# Designing an antibody Fv against a bacterial DNA processing protein

The target was a DNA processing protein from Gammaproteobacteria, or possibly one domain of it. The site spanned two helical stretches and their adjoining loops.

Target sequence: MILIDPPYEIKTDYQAVVTGINEGYKRFATGTYALWYPVVLRAQIKRMIKELEATGIRKILQIELAVRPDSDQRGMTASGMIVINPPWKLEQQMNNVLPWLHSKLVPTGTGHATVSWIVPE

Starting Fv: VH: QVQLQQSGPRLVRPSQTLSLTCAISGDSITAGFTIWSWIRQSPSRGLEWLGRTYYYDGWSNDYAVSVKSRITVNPDTSRNQFTLQLNSVTPEDTALYYCARLLIGEYTITLDYWGQGTLVTVSS VL: QSALTQPASVSGSPGQSITISCTGTSSDDDDDDYVTWYQQHPDKAPKVLLYYVNRRPSGVSSRFSGSKSGNTASLTISGLQAEDQADYHCSSYILGKGFVFGGGTKLTVL

A model of the two together, with the target as the first chain:
């Protein structure tokens, strides 16, 4: 499993992680790749996901935990993990765990906890 | 400069297979962040994406739903070219066929280099 | 069916400015900036005119500019010239659907 966790200190870091995944996947297409990302501006995440989907890489699962609604005014509102070639039970395990974790971190219930496929097999 | 040169027959009978070749110069068919595509154009449907081939530790393809049952795109690394095969053609497959490069990355998802086009007529 | 809607034709006189619209059918992606415009002269392949809404490749005149508001992208041609008479196509990338084209717009210079 390959963990990708850049600092995200500049706007181009979101596109750079797609480049890195693509380079790794060209060499090792059966590998499991896990990319952590912060949500500061939702548009950056949407653009990153569009470029990633466009590459043709398959089996892409998105796991996201938001403590607040999306905002352009409050810094980081969520964090997530994109997993390429996820382990077989990961989706089910995260669907079981993520709502409980959200309830513990966010007693007010704001934000969301989601598990979704960007690209199913 | 990247150049795409098309070749293949311009007349195909109904029920036969349309076959076109796209030869690439100035870039490798296995180059990163490039995806090799076939597009066709007709007065009734405009520009229509048909399919693509790309290299990730082996070759993969994606095809448009409208032609998925009849289309094959074959890369040939040794000749630096890729082919379109469209089976069981009808007169509705009459169109101007293009190969093109899809460039992804650095804020682009764009068909930046196109072949010269091949008008393929399907008729008896 | 085209996922992107363009007017079938537009016309203008030399020296005028004209605008061609490209409207997506996706209801929720106001932040989608992967819009490309292609210019296609008769009997020639399309060529990239603008990408990422408003970026010009090397060699494309500054008379061509792009903008986007909501799900509608616009190509503006200022100082219209006879050689601008061509077909203009937009394309976009739609999550879950992939690469799509508009229906095309024929520009006539009067």

Binder residues are marked HC (heavy chain) or LC (light chain), and unmarked residues belong to the target. Numbering is sequential along each chain. All structures and binding effects were computed, and only experiments could confirm them.

## Design 1: HC F33V, HC I35R and LC Y93G

With these changes, predicted affinity fell far below that of the starting design. HC F33 had rested against T19 and N22, HC I35 against T55, and LC Y93 against K50, E53 and A54. The variant could not be placed reliably. Losing aromatic surface and adding a long, charged side chain were both plausible causes.

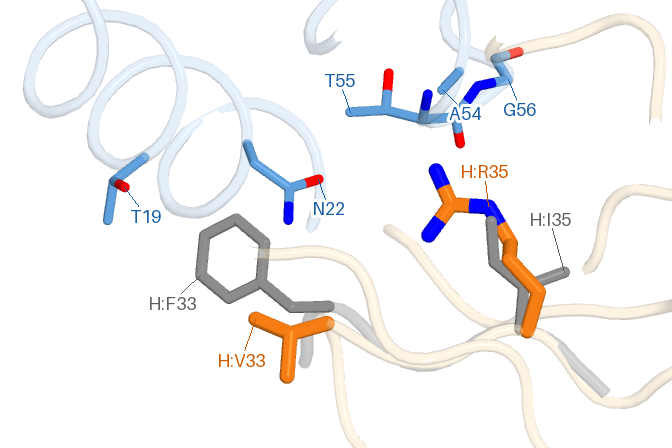
HC F33V and HC I35R overlaid on the earlier pose near T19, N22 and T55, with old side chains gray, new ones orange and target residues blue. The close-ups each come from a single predicted structure, whose polar contacts are dashed; the discussion ignores those that don't recur across predictions.

## Design 2: HC D57S, LC D29I and LC L95D

The predicted binding outcome against the current lead, still the starting design, was a loss. HC S57 gave up contact with K26 and R27, and LC I29 could not keep the salt bridge to K50. In a different pose, LC D95 paired with Q44 and R47, whereas the leucine had lain against I49 and K50.

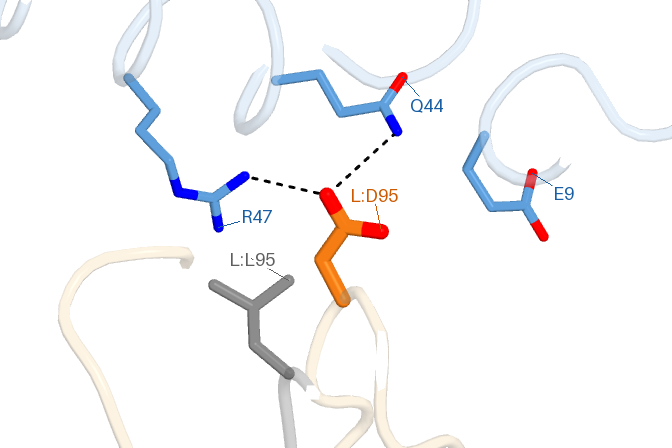
LC L95D near E9, Q44 and R47, with the old binder overlaid on the new pose.

## Design 3: HC Y56G

The HC Y56G variant was predicted to be far less able to bind. This CDR-H2 tyrosine had nestled among N22, Y25, K26, T55 and I57, hydrogen bonding to N22 and the T55 backbone. Glycine held none of these contacts, and the pose shifted. The ring probably anchored the binder across both helices.

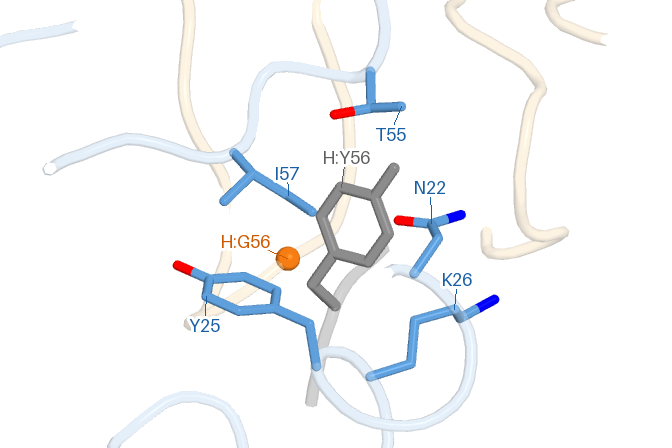
HC Y56G among N22, Y25, K26, T55 and I57.

## Design 4: LC L95I

With LC L95I, modelled affinity stayed about where it was. In CDR-L3, isoleucine kept the leucine's contact with K50 and traded I49 for E53, apparently an even exchange. The current lead was unchanged.

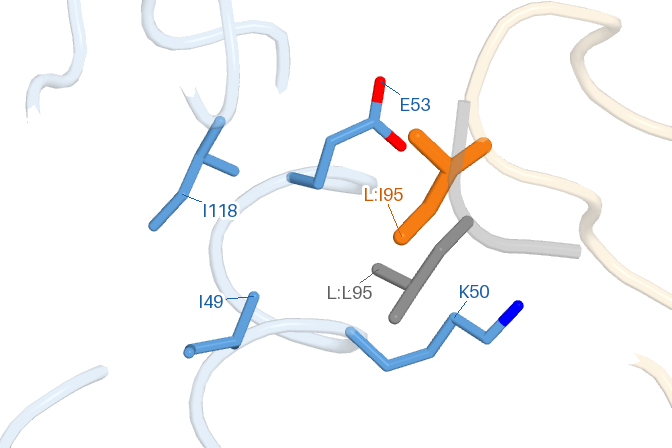
LC L95I beside I49, K50 and E53.

## Design 5: LC L95I and LC G96R

The computed binding outcome for this pair was a gain, and it became the current lead. LC I95 again touched K50 and E53. LC R96 kept the glycine's backbone hydrogen bond to E53, while also bonding to the backbones of W117 and I118 and leaning on P120. Since LC L95I alone had been neutral, the arginine's longer reach probably supplied the gain.

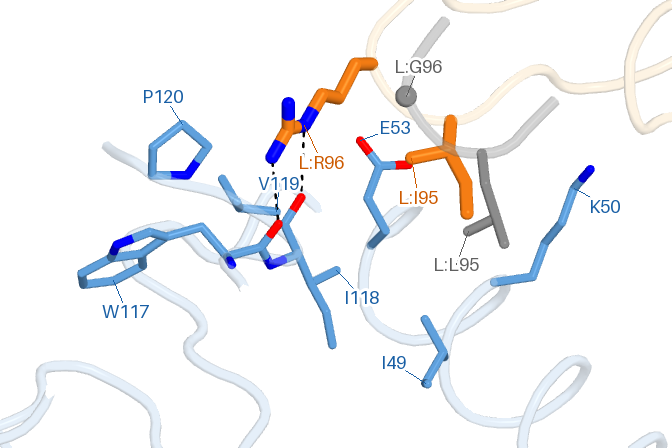
LC L95I and LC G96R near K50, E53, W117, I118 and P120.

## Design 6: HC Y54L and LC D32R

This variant was expected to bind far less well than the current lead. In CDR-H2, HC L54 still touched G56 but lacked the tyrosine's hydrogen bonds to R58 and the G56 backbone. In CDR-L1, LC D32R replaced a salt bridge to K50 with a like charge that only grazed it. Either change could have been costly.

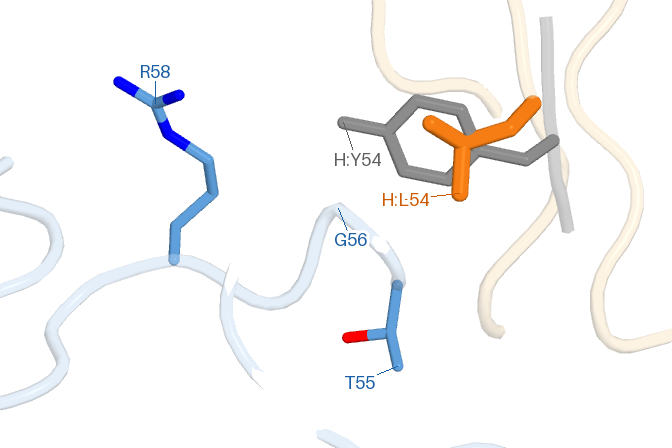
HC Y54L beside T55, G56 and R58.

## Design 7: HC Y54N

With HC Y54N, predicted affinity fell sharply. The shorter asparagine merely brushed T55, losing the tyrosine's hold on G56 and R58. In this setting, it seemed unable to reach the target loop.

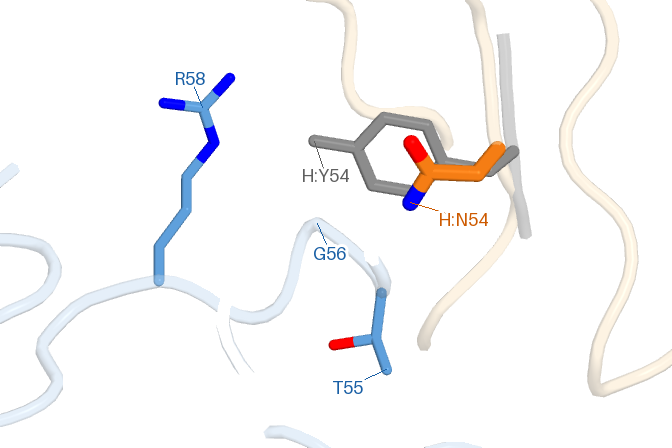
HC Y54N beside T55, G56 and R58.

## Design 8: HC Y56M

Against the current lead, the modelled result for HC Y56M was a large loss in binding. Methionine retained contact with Y25 and I57, but not the hydrogen bonds to N22 and T55 or the ring's wider packing. Hydrophobic character alone appeared insufficient here.

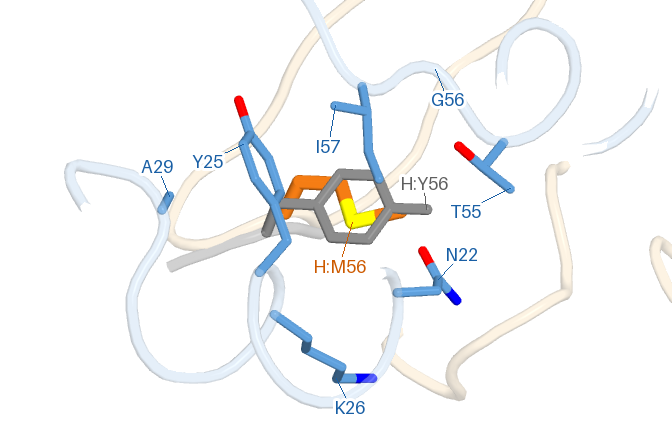
HC Y56M among N22, Y25, K26, T55 and I57.

## Design 9: HC L102M

HC L102M was predicted to leave the Fv better able to bind, and it joined the current lead. The CDR-H3 leucine had made no lasting target contact, and methionine only skimmed A54. Elsewhere, HC F33 parted from E23 and LC D31 from K46. The contacts did not explain the gain.

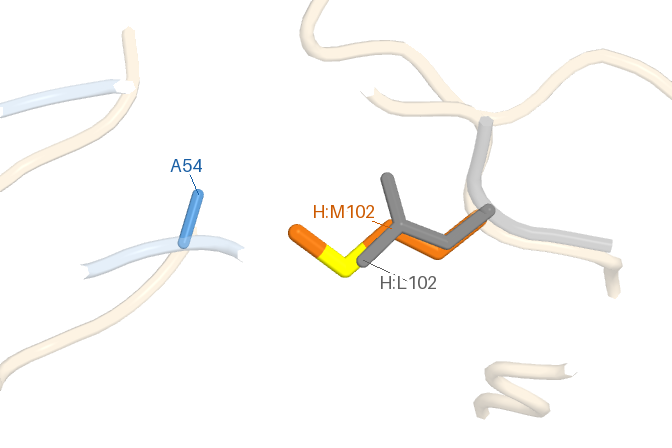
HC L102M near A54.

## Design 10: HC Y54N, HC G58S and HC I104V

With these changes, computed affinity rose, and all three entered the current lead. HC N54 lost the tyrosine's bond to R58 but this time kept a hydrogen bond to the G56 backbone. HC S58, like the glycine, stayed off the target, and HC V104 covered A54 and T55 as isoleucine had. Nearby in CDR-H3, HC E106 gained a backbone hydrogen bond to E51.

HC Y54N alone had been very costly in design 7, so its effect seemed to depend on its surroundings. Either companion change, or the inherited HC L102M, might have accommodated it.

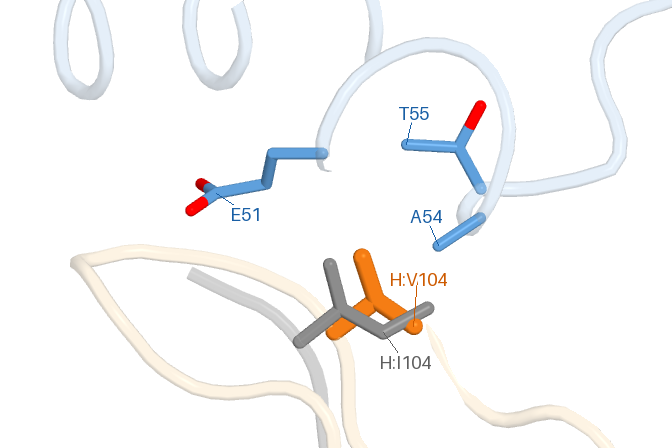
HC I104V near E51, A54 and T55.

## Design 11: HC Y56W

The predicted binding outcome for HC Y56W was a wash, and the current lead kept tyrosine. Tryptophan lost the hydrogen bond to N22 but preserved most of the packing and the bond to the T55 backbone. A large aromatic ring with a hydrogen bond donor appeared to be enough.

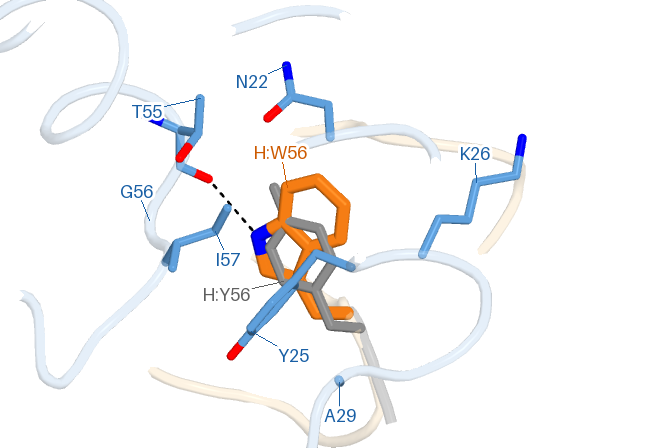
HC Y56W among N22, Y25, K26, T55 and I57.

## Design 12: HC A31D and HC I109E

This variant was modelled as far less able to bind. HC A31 in CDR-H1 had made no persistent contact, while HC I109 in CDR-H3 had pressed against K50 and A54. No dependable pose emerged. Placing a carboxylate at a nonpolar contact near E51 was a plausible cause, though HC A31D could also have contributed.

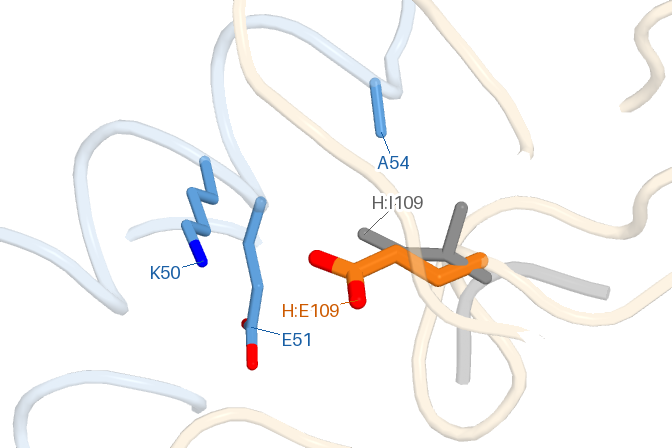
HC I109E near K50, E51 and A54.

## Design 13: HC Y56I, LC Y34Q and LC Y93R

With these three tyrosines replaced, predicted affinity dropped steeply. HC Y56 had bridged the helices, LC Y34 had hydrogen bonded to Q15 and E51, and LC Y93 had bonded to K50 and E53. The variant's placement was too uncertain to read new contacts, but so much lost aromatic packing probably mattered.

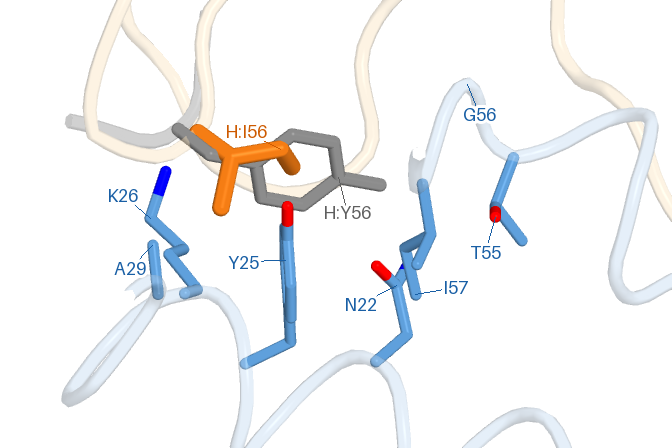
HC Y56I overlaid on the earlier pose among N22, Y25, K26 and T55.

## Design 14: HC N61S, HC Y107H and LC Y93L

Relative to the current lead, the computed binding outcome was a large loss. The Fv adopted another pose, in which HC S61 lacked the backbone bond to R58. HC H107 in CDR-H3 met D70 instead of D13, Q15 and E51, and LC L93 left K50, E53 and A54 for a glancing contact with L41. No single change could be blamed.

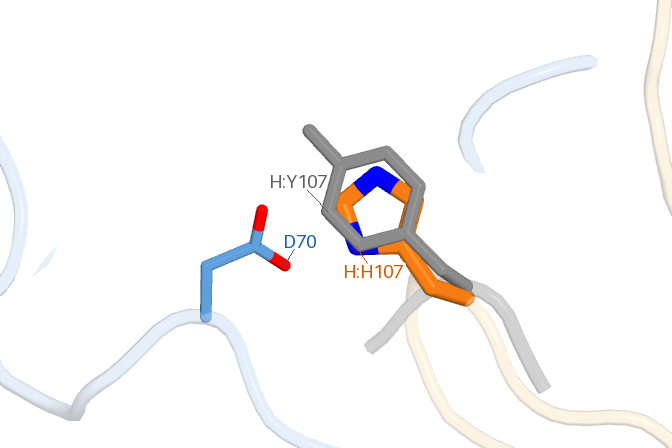
HC Y107H near D70, with the old binder overlaid on the new pose.

## Design 15: HC Y56E, LC D32Q and LC Y52E

These changes were expected to leave the Fv less able to bind. HC E56 touched only Y25, LC Q32 lost the salt bridge to K50, and LC E52 in CDR-L2 lost the tyrosine's contact with R47 despite its complementary charge. A new salt bridge from LC D33 to R47 may have offset part of the cost.

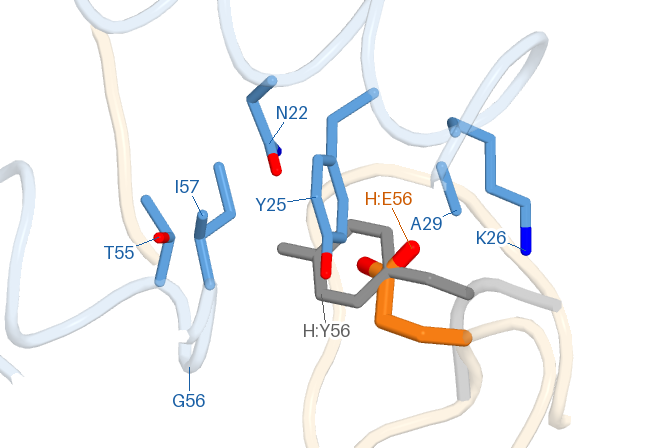
HC Y56E among N22, Y25, K26, T55 and I57.

## Design 16: LC R96H

With LC R96H, modelled affinity held about level, and the current lead kept arginine. By this stage LC R96 lay against E53 and P120, without its earlier bonds to W117 and I118. Histidine kept the E53 contacts and exchanged P120 for a hydrogen bond to the I118 backbone, suggesting that reach mattered more than a full positive charge.

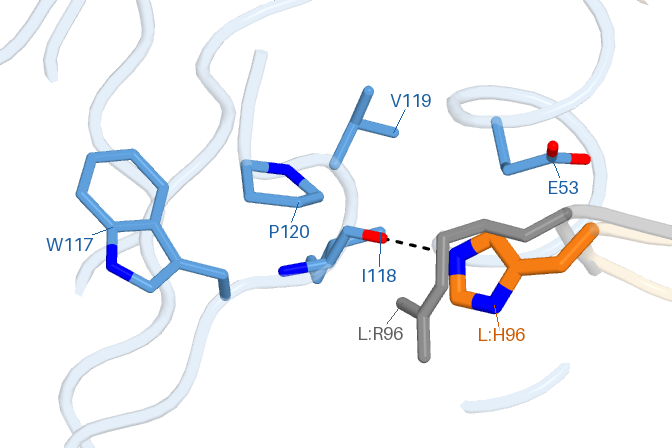
LC R96H near E53, W117, I118 and P120.

## The final design

Design 10 was the best overall, with predicted binding far better than at the start. It carried HC Y54N, HC G58S, HC L102M, HC I104V, LC L95I and LC G96R.

Final Fv: VH: QVQLQQSGPRLVRPSQTLSLTCAISGDSITAGFTIWSWIRQSPSRGLEWLGRTNYYDSWSNDYAVSVKSRITVNPDTSRNQFTLQLNSVTPEDTALYYCARMLVGEYTITLDYWGQGTLVTVSS VL: QSALTQPASVSGSPGQSITISCTGTSSDDDDDDYVTWYQQHPDKAPKVLLYYVNRRPSGVSSRFSGSKSGNTASLTISGLQAEDQADYHCSSYIIRKGFVFGGGTKLTVL

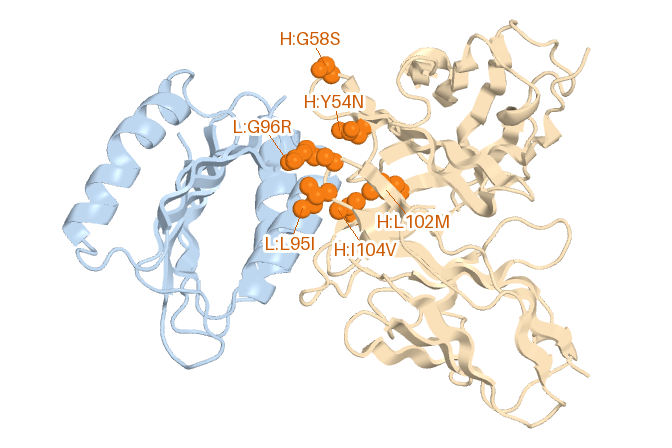
The final complex, with the target pale blue, the binder pale orange and side chains that differ from the start as orange spheres.

## What this target wants from a binder

The predictions most clearly favored a large aromatic residue at HC 56, lying among N22, Y25, K26 and I57 and hydrogen bonding to the T55 backbone. Tyrosine and tryptophan both served, while glycine and methionine fell far short. At LC 96 they favored arginine or histidine, polar side chains able to reach the segment from W117 to P120, beside leucine or isoleucine at LC 95. Methionine was preferred to leucine at HC 102, for unclear reasons. The favored designs also bonded HC 54 to the G56 backbone, through tyrosine or, only alongside other heavy chain changes, asparagine.

Evidence elsewhere came from grouped changes and was less certain. It favored nonpolar side chains at HC 35, HC 104 and HC 109 over A54 and T55, an acid at LC 32 facing K50, and aromatic rings at HC 33, HC 107, LC 34 and LC 93. The predictions argued against stripping those rings, putting charges on the A54 and T55 patch, or removing the acidic partner of K50.